# Interface edits in an antibody Fv designed against rabbit cystatin C

## The starting design

The starting design is an antibody Fv modelled against cystatin C from the rabbit, Oryctolagus cuniculus, where it covers a surface of loops and neighbouring helical residues. All structures and effects on binding described here come from computed models of the complex, not from measurement.

Target sequence: ARTRQSPRLLGGLEDVDAQEKDVQRALGFAESEYNKGSNDRYHSRALQVVRARRQIVSGVKYYLDVLIGRTTCTKTQTNLANCPFHDQPDLQRKMLCSFEIYSVPWLNKISLLKSDCQNA

Starting Fv: VH: QVELVQSGAEVKKPGESLKISCKGSGYSSSEVVFGWVRQAPGKGLEWMGEIILPYDITEYSPSFQGQVTISADKSISTAYLQWSSLKASDTAMYYCARGPSDQIRFHYWGQGTLVTVSS VL: DIALTQPASVSGSPGQSITISCTGTSSDIGTGGSVSWYQQHPGKAPKLMIYEVSKRPSGVSNRFSGSKSGNTASLTISGLQAEDEADYYCSSFDNNLKSLVFGGGTKLTVL

Co-folded model of the target and the binder:
């Protein structure tokens, strides 16, 4: 639905469908950065996107609240997109993460501004 | 300390095969990693690769991919490092190390196996 | 190229604090939380002193501490003792190589 606050529309934060292509690209980037920084041998991927928001600025900011789950594949394996999640209690790990991603598509730039994760 | 016992020192000639072993005992979890680390005489440590048990997932350093084979026999808690054809440059101390299957660290180390390859 | 650079040697007197550096790149130390430090006395196997940048395993003295800033990790030994004389190696996972890497090692001498 359309709002009538013109300045707010340009800088306003809006909830969006996680399935939109640009949101999915931002999610993929957030997953990649999460895995690069973790001390985990196993690859993790999104179990669920809890909330996705977008803000149009001099580029696009994405605010993604994501439930991240540990998979059975190691970070060095190929074809990681469909790895099953660990289901053994001792190896199961879920993290609730808030990612802030800034994209400037016409400059082909994307960066992770903030990442805050806690055990879920 | 005595939790990882490696096979004894080896003196070999170039071209010979070799399989060295690392037997773990006293372990509290079946989900472990056995890593292999090389130390050439007077040199530093080099990670060669590892095997993640019980799933038999092997990982190799790019420098050692295709140069060695890492394997394990879960029934006797033993990991192996194997060459099909040794070179003089394989002369080194070889350590096995063990850690948890899910975290990148090695808490326990074997005593090392000295492999000498000379004609 | 060597992924992790350490000074070849450092020295200190008993009771002093010393710091050993380990410099890598954004693909390893800069982004990773997997920095570990190992102590190796002559003729002995390595011993884990620090993992996950700053955590100490059970049985390791609190005189050993770890930190990182940017692409550089640091091991600090306070209250230096003669038995701390050893070689020290850092390690980190490298996201480009998809491999664990070690630093070249630092010989600590206690004067």
């Amino acid at each position: 639905a359309r709002t009538r606050q013109s300045p707010r529309l340009l800088g306003g934060l809006e909830d969006v469908d996680a399935q939109e292509k640009d949101v999915q690209r931002a999610l993929g980037f957030a997953e990649s950065e999460y895995n690069k920084g973790s001390n985990d041998r196993y690859h993790s991927r999104a179990l669920q996107v809890v909330r996705a928001r977008r803000q149009i600025v001099s580029g696009v900011k994405y605010y993604l609240d994501v439930l991240i789950g540990r998979t059975t594949c190691t970070k060095t394996q190929t074809n990681l997109a469909n790895c099953p999640f660990h289901d053994q209690p001792d190896l199961q790990r879920k993290m609730l993460c808030s990612f802030e991603i800034y994209s400037v598509p016409w400059l082909n730039k994307i960066s992770l501004l903030k990442s805050d994760c806690q055990n879920a | 300390q005595v939790e990882l016992v490696q096979s004894g020192a080896e003196v070999k000639k170039p071209g010979e095969s070799l399989k060295i072993s690392c037997k773990g005992s006293g372990y509290s979890s079946s989900e472990v990693v056995f890593g292999w680390v090389r130390q050439a005489p007077g040199k530093g440590l080099e990670w060669m690769g590892e095997i993640i048990l019980p799933y038999d997932i092997t990982e190799y350093s790019p420098s050692f991919q295709g140069q060695v084979t890492i394997s394990a026999d879960k029934s006797i808690s033993t990991a192996y490092l194997q060459w099909s054809s040794l070179k003089a440059s394989d002369t080194a101390m070889y350590y096995c190390a063990r850690g948890p299957s899910d975290q990148i660290r090695f808490h326990y180390w074997g005593q090392g196996t000295l492999v000498t390859v000379s004609s | 190229d060597i992924a992790l650079t350490q000074p070849a040697s450092v020295s200190g007197s008993p009771g002093q604090s010393i710091t050993i550096s380990c410099t890598g790149t954004s693909s390893d130390i800069g982004t990773g939380g997997s920095v570990s430090w190992y102590q190796q006395h002559p003729g002995k196997a390595p011993k884990l002193m620090i993992y996950e940048v700053s955590k100490r395993p059970s049985g390791v003295s609190n005189r050993f501490s770890g930190s990182k800033s940017g692409n550089t990790a640091s091991l600090t030994i306070s209250g230096l003792q003669a038995e701390d004389e050893a070689d020290y190696y850092c390690s980190s996972f490298d996201n480009n190589l998809k491999s664990l890497v070690f630093g070249g090692g630092t010989k600590l001498t206690v004067l």

Numbering is sequential along each chain and follows no antibody scheme. Antibody residues are labelled heavy or light, and unlabelled residues belong to the target.

Target Arg41 forms a salt bridge with heavy Glu50 and lies against heavy Val33 and heavy Ile104, which also covers Asn39 and Asp40. Heavy Asp102 pairs with Arg70, heavy Glu31 and heavy Tyr55 rest on Leu91, and heavy Glu59 hydrogen-bonds to Thr74 and Thr76. The light chain meets Lys36, Gly37, Asn39 and Thr76. Each step edits the parent, meaning the best design so far, and is compared with it.

## Contacts around target Asn39, Thr74 and Thr76

Step 1 combines heavy Y55F/I104A with light S34L, and predicted affinity is far lower. In the parent, heavy Tyr55 touches Leu91, while heavy Ile104 and light Ser34 both meet Asn39. The variant cannot be placed reliably on the target, so its contacts are unknown. Alanine may leave a gap over Asn39 to Arg41, but any of the edits could be responsible. None is kept.

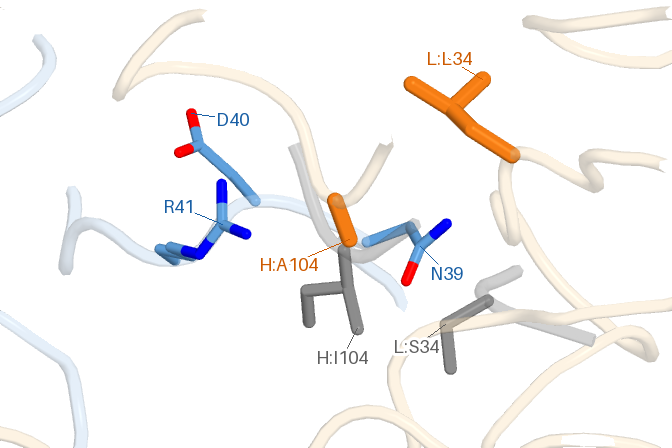
Heavy I104A and light S34L beside target Asn39, Asp40 and Arg41, with old side chains in gray, new ones in orange and target residues in blue. These views use one predicted model apiece and draw its polar contacts as dashes; the discussion ignores those that don't recur across predictions.

In step 2, heavy H107D with light G33T/F93L is predicted to be neutral. Light Thr33 hydrogen-bonds to Asn39 in place of the glycine's backbone bond to Gly37, light Leu93 loses the packing on Thr76, and heavy position 107 has no lasting contact either way. Heavy Asp102 gives up Arg70 as heavy Glu31 pairs with Arg70 and Arg93. Gains and losses may cancel, and the parent is unchanged.

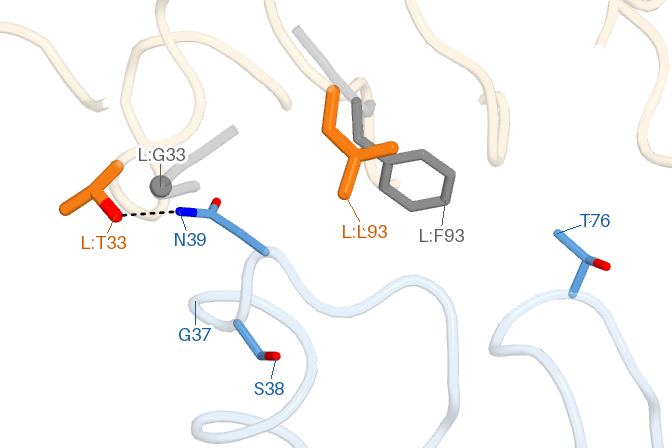
Light G33T/F93L with target Gly37, Ser38, Asn39 and Thr76.

Step 3 introduces heavy I57Q and light G33N, and predicted affinity is higher. Heavy Gln57 preserves the packing on Thr74 and adds a hydrogen bond to the Thr72 backbone. Light Asn33 only grazes Gly37 and Asn39, while light Thr31 settles on Lys36 and light Ser34 leaves Asn39. An amide plausibly suits the polar loop around Thr72 better than isoleucine, although the edits are not tested separately. Both are carried forward.

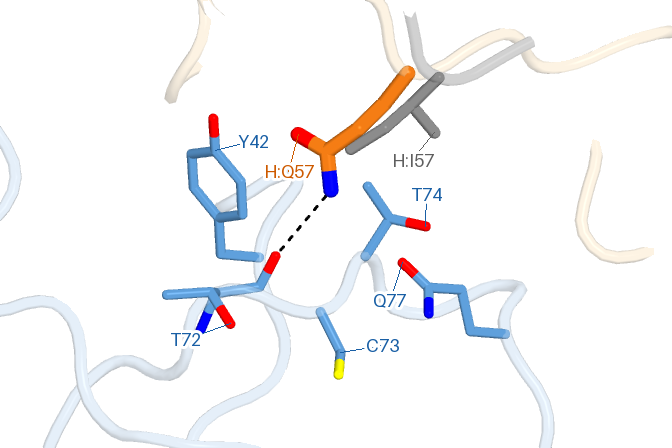
Heavy I57Q with target Tyr42, Thr72, Cys73, Thr74 and Gln77.

## The surface around target Leu91 and Tyr42

Heavy E31L, in step 4, is predicted to be deleterious. Heavy Glu31 rests on Leu91 close to the like charge of Asp90, and leucine packs against both. Removing that repulsion might be expected to help, so the local contacts do not explain the result. Farther away, light Thr31 loses Lys36 while new contacts form with Asn39 and Lys75. The glutamate stays.

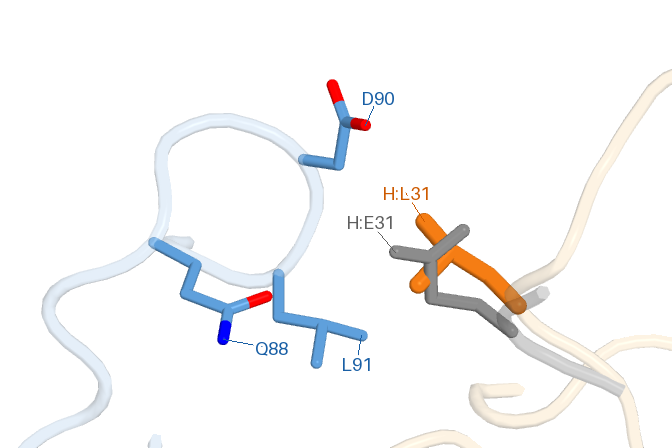
Heavy E31L near target Gln88, Asp90 and Leu91.

Step 5 pairs heavy S101F with light G32T and lowers predicted affinity. Where serine makes only glancing contact, heavy Phe101 lies against Tyr42 and Leu91 and forms a backbone hydrogen bond with Arg41. Light position 32 remains at the margin. Heavy Glu31, however, loses Leu91, and light Thr31 loses Lys36, suggesting that the added bulk displaces useful contacts. Neither edit is retained.

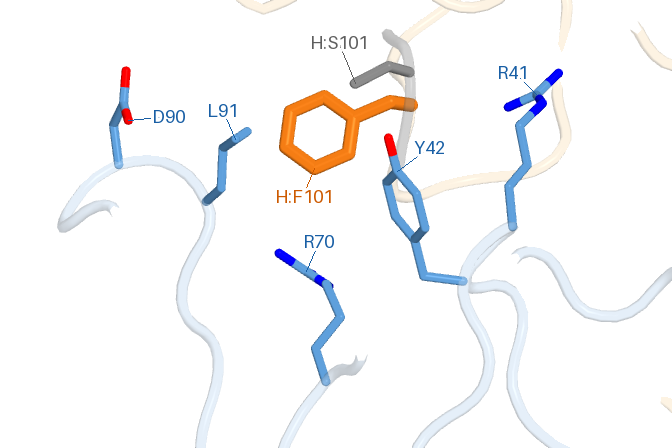
Heavy S101F among target Arg41, Tyr42, Arg70, Asp90 and Leu91.

With heavy Y55E alone, in step 6, predicted affinity is lower. In this parent, heavy Tyr55 lies against His86 and Leu91 and hydrogen-bonds to Gln88. Glutamate engages Tyr42 instead, and heavy Gln57 exchanges its bond to the Thr72 backbone for bonds to Thr74 and Gln77. These polar contacts apparently cannot replace the broad surface of the ring, so tyrosine is kept.

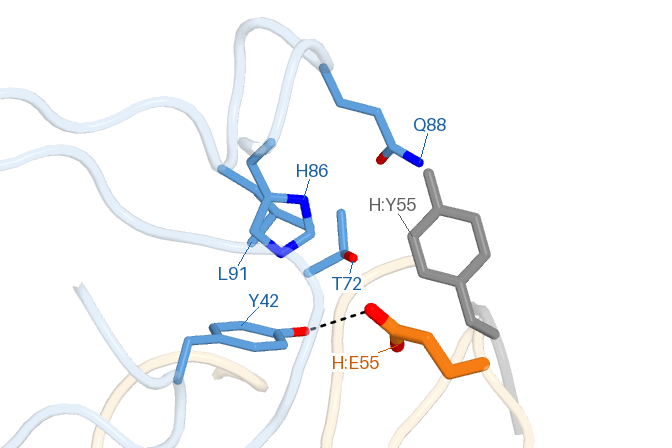
Heavy Y55E with target Tyr42, Thr72, His86, Gln88 and Leu91.

Step 7 joins heavy Y55E to light T31S, a combination predicted to be strongly deleterious. Heavy Glu55 again bonds to Tyr42 and abandons His86, Gln88 and Leu91, while light Ser31 loses the threonine's packing on Lys36. The larger drop than in step 6 suggests that the threonine methyl group contributes in its own right. The parent stands.

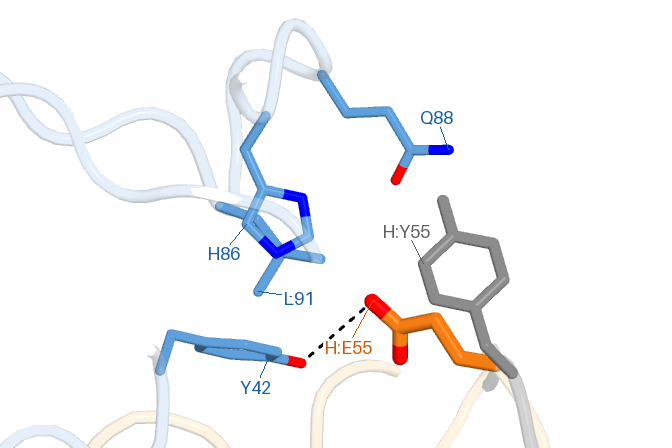
Heavy Y55E in step 7, beside target Tyr42, His86, Gln88 and Leu91.

## CDR-H3 and the CDR-L1 contact with target Lys36

Step 8 makes heavy P100R/R105Q with light T31S, and the set is predicted to be beneficial. Heavy Arg100 loses the proline's backbone bond to Arg41 and sits near the like charge of Arg93. Heavy Gln105 has no stable contact, and light Ser31 scarcely reaches Lys36. Apart from heavy Ser101 now resting on Tyr42, the contacts offer little explanation, though replacing proline may let the loop settle differently. All three edits enter the parent.

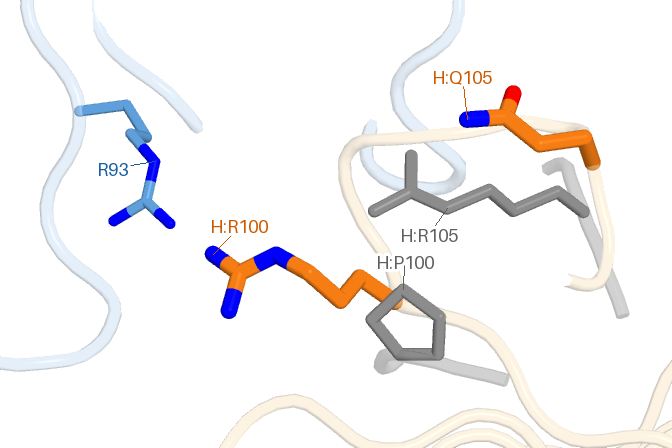
Heavy P100R/R105Q with target Arg93.

Step 9 is the reversion light S31T, which raises predicted affinity. The restored methyl group brings back packing on Lys36, with no other contact gained or lost. This isolates a preference for threonine over serine and implies that the gain in step 8 comes from one or both heavy-chain edits. Light Thr31 is carried forward with them.

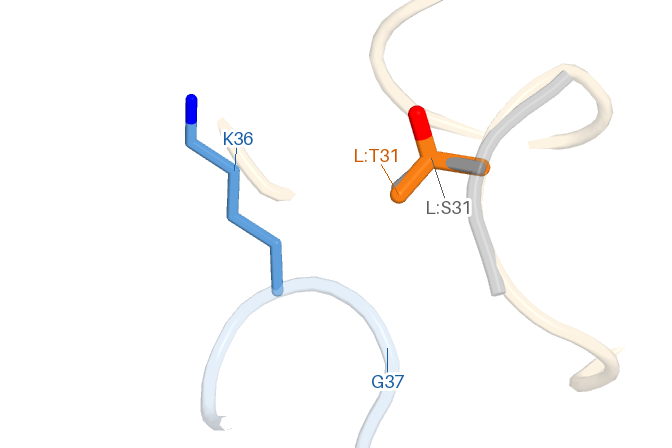
Light S31T beside target Lys36 and Gly37.

## CDR-H1 and CDR-H2

In step 10, heavy P54A/Q57K leaves predicted affinity about the same. Heavy Ala54 loses the proline's contact with Leu91, which heavy Ser30 now touches. Heavy Lys57 retains the Thr72 backbone bond and Thr74 packing, and trades Tyr42 for Gln77. Another long hydrogen-bond donor thus seems tolerable here, at least in this pairing, but the edits are not adopted.

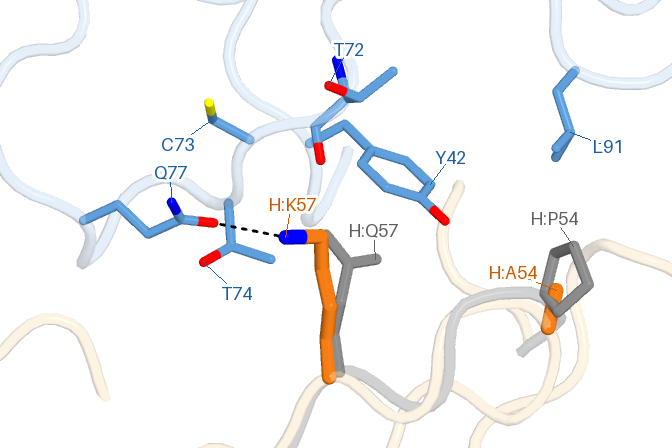
Heavy P54A/Q57K with target Tyr42, Thr72, Thr74, Gln77 and Leu91.

Heavy S30E/E59L with light N33Y, in step 11, is predicted to be deleterious. Heavy Leu59 still touches Thr76 but cannot make the glutamate's hydrogen bonds to Thr74 and Thr76. Heavy Glu30 brings a negative charge close to Asp90, whereas light Tyr33 preserves a backbone bond to Asn39. Lost hydrogen bonds and added repulsion are both plausible causes, and the set is dropped.

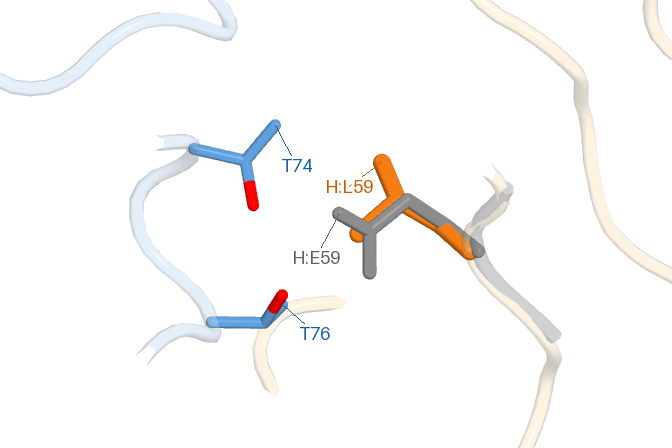
Heavy E59L facing target Thr74 and Thr76.

Step 12 applies heavy S30T/E31F/Y55N, and predicted affinity falls. In this parent, heavy Glu31 forms salt bridges with Arg70 and Arg93, and phenylalanine offers only packing on Asp90 and Leu91. Heavy Asn55 loses His86 and Leu91, and heavy Thr30 has no steady partner. The result agrees with the preferences for heavy Glu31 and heavy Tyr55 in steps 4 and 6, without showing which matters more. The parent is retained.

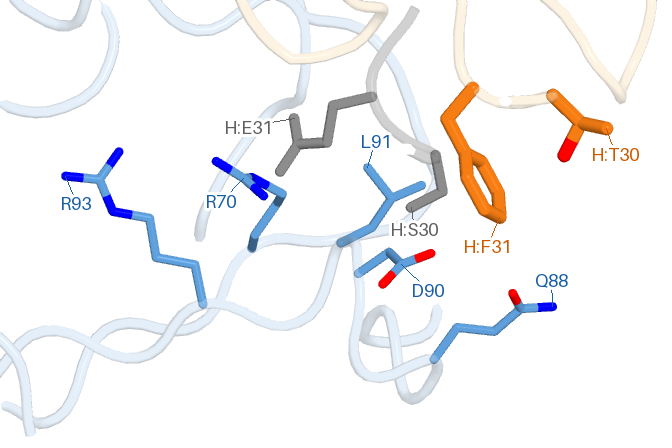
Heavy S30T/E31F with target Arg70, Gln88, Asp90, Leu91 and Arg93.

For heavy Q57A with light T31L, in step 13, predicted affinity is lower. Heavy Ala57 loses the bonds to Tyr42 and the Thr72 backbone and hardly reaches Thr74. Light Leu31 still lies against Lys36, but light Asn95 loses its bond to that residue's backbone, and heavy Pro54 leaves Leu91. Either the shortened heavy side chain or the bulkier light one could contribute, and neither is kept.

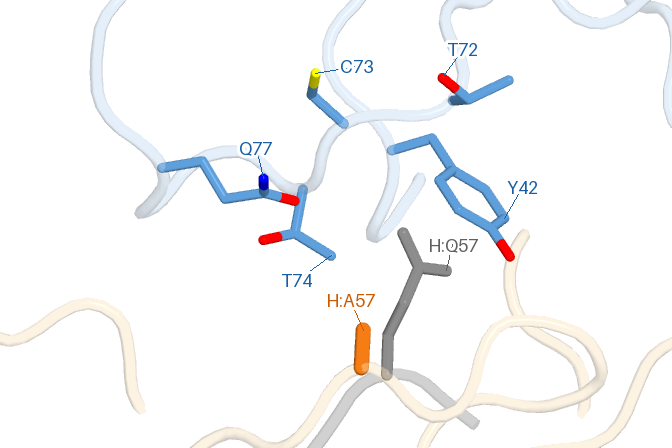
Heavy Q57A with target Tyr42, Thr72, Cys73, Thr74 and Gln77.

## The light-chain loops and CDR-H3

Step 14, light T31Y/N95W/K98L, is predicted to be deleterious. Light Tyr31 covers Lys36 and Gly37 and hydrogen-bonds to target Glu33, and light Leu98 stays on Thr76. Light Trp95 spreads over Asn35, Lys36 and Lys75 but lacks the asparagine's bond to the Lys36 backbone. Heavy Tyr55 also leaves Leu91. The large rings may gain surface at the expense of better-placed interactions, and the parent remains.

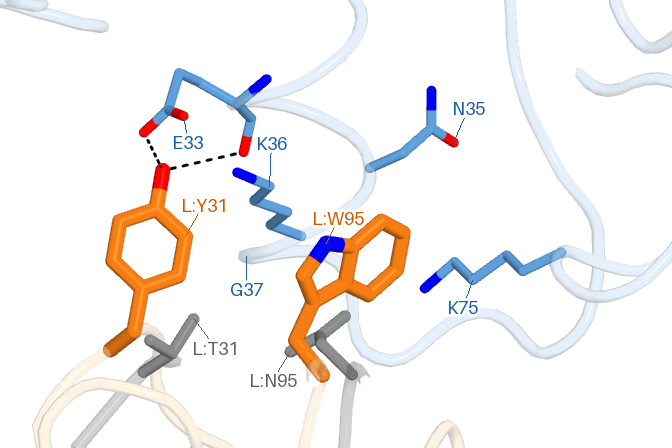
Light T31Y/N95W with target Glu33, Asn35, Lys36, Gly37 and Lys75.

Step 15 makes the single edit heavy I104V, and predicted affinity is far lower. Valine preserves both the packing on Asn39 and the backbone bond to Arg41, so its own contacts do not explain the drop. Elsewhere, heavy Glu31 loses its salt bridges and light Thr31 loses Lys36. The slightly larger isoleucine may help set how the whole Fv sits, and it is retained.

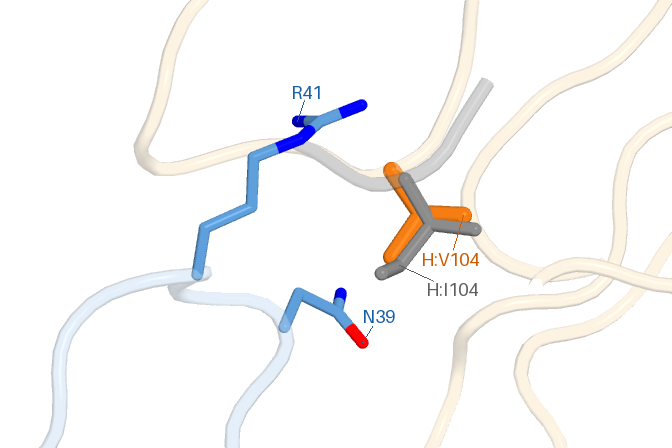
Heavy I104V beside target Asn39 and Arg41.

In step 16, heavy S30H/D102R with light N95Q is predicted to be strongly deleterious. Heavy Arg102 bonds to Tyr42 and the Arg41 backbone but forfeits the aspartate's salt bridge with Arg93, and heavy Glu31 loses Arg70, Leu91 and Arg93. Light Gln95 touches Lys36 without the backbone bond, and heavy His30 has no lasting contact. Reversing a charge beside the target's arginines is a likely cause, though it is not isolated. The edits are discarded.

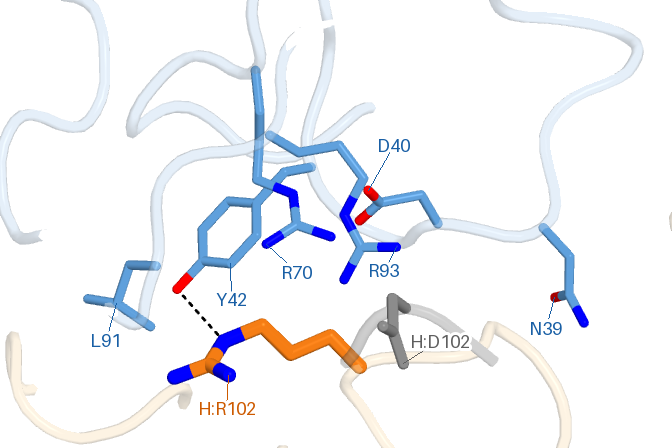
Heavy D102R with target Asn39, Asp40, Tyr42, Arg70, Leu91 and Arg93.

## The whole interface

The best design is the one from step 9, which differs from the start by heavy I57Q/P100R/R105Q and light G33N. Its predicted affinity is far higher than that of the starting Fv, and its interface is modelled with confidence.

Final Fv: VH: QVELVQSGAEVKKPGESLKISCKGSGYSSSEVVFGWVRQAPGKGLEWMGEIILPYDQTEYSPSFQGQVTISADKSISTAYLQWSSLKASDTAMYYCARGRSDQIQFHYWGQGTLVTVSS VL: DIALTQPASVSGSPGQSITISCTGTSSDIGTGNSVSWYQQHPGKAPKLMIYEVSKRPSGVSNRFSGSKSGNTASLTISGLQAEDEADYYCSSFDNNLKSLVFGGGTKLTVL

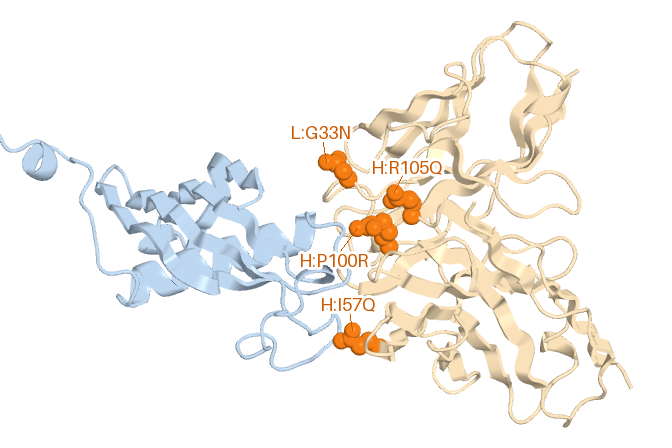
The final complex, with the target in pale blue, the Fv in pale orange and side chains that differ from the start as orange spheres.

The predictions favor a binder that fits closely around target Asn39 to Tyr42. Isoleucine is preferred at heavy 104, where even valine is costly, and heavy Glu50 pairs with Arg41, although no step tests it. Acidic side chains at heavy 31 and heavy 102 suit Arg70 and Arg93, and tyrosine at heavy 55 suits His86 and Leu91. Heavy Arg100 and heavy Gln105 are favored as a pair, for reasons the contacts leave open.

Along target Thr72 to Thr76, the models favor long polar side chains, with a donor such as glutamine at heavy 57 and glutamate at heavy 59. At target Lys36 they favor compact residues, namely light Thr31 for packing and light Asn95 for a bond to the backbone. The preferences at heavy 57, 59 and 102 and light 95 rest on combined edits and are less certain.

The predictions argue against shortening heavy Ile104, making heavy 102 positive, adding an acid beside target Asp90, or exchanging hydrogen-bonding and charged residues for hydrophobic bulk, even where that bulk touches more of the target.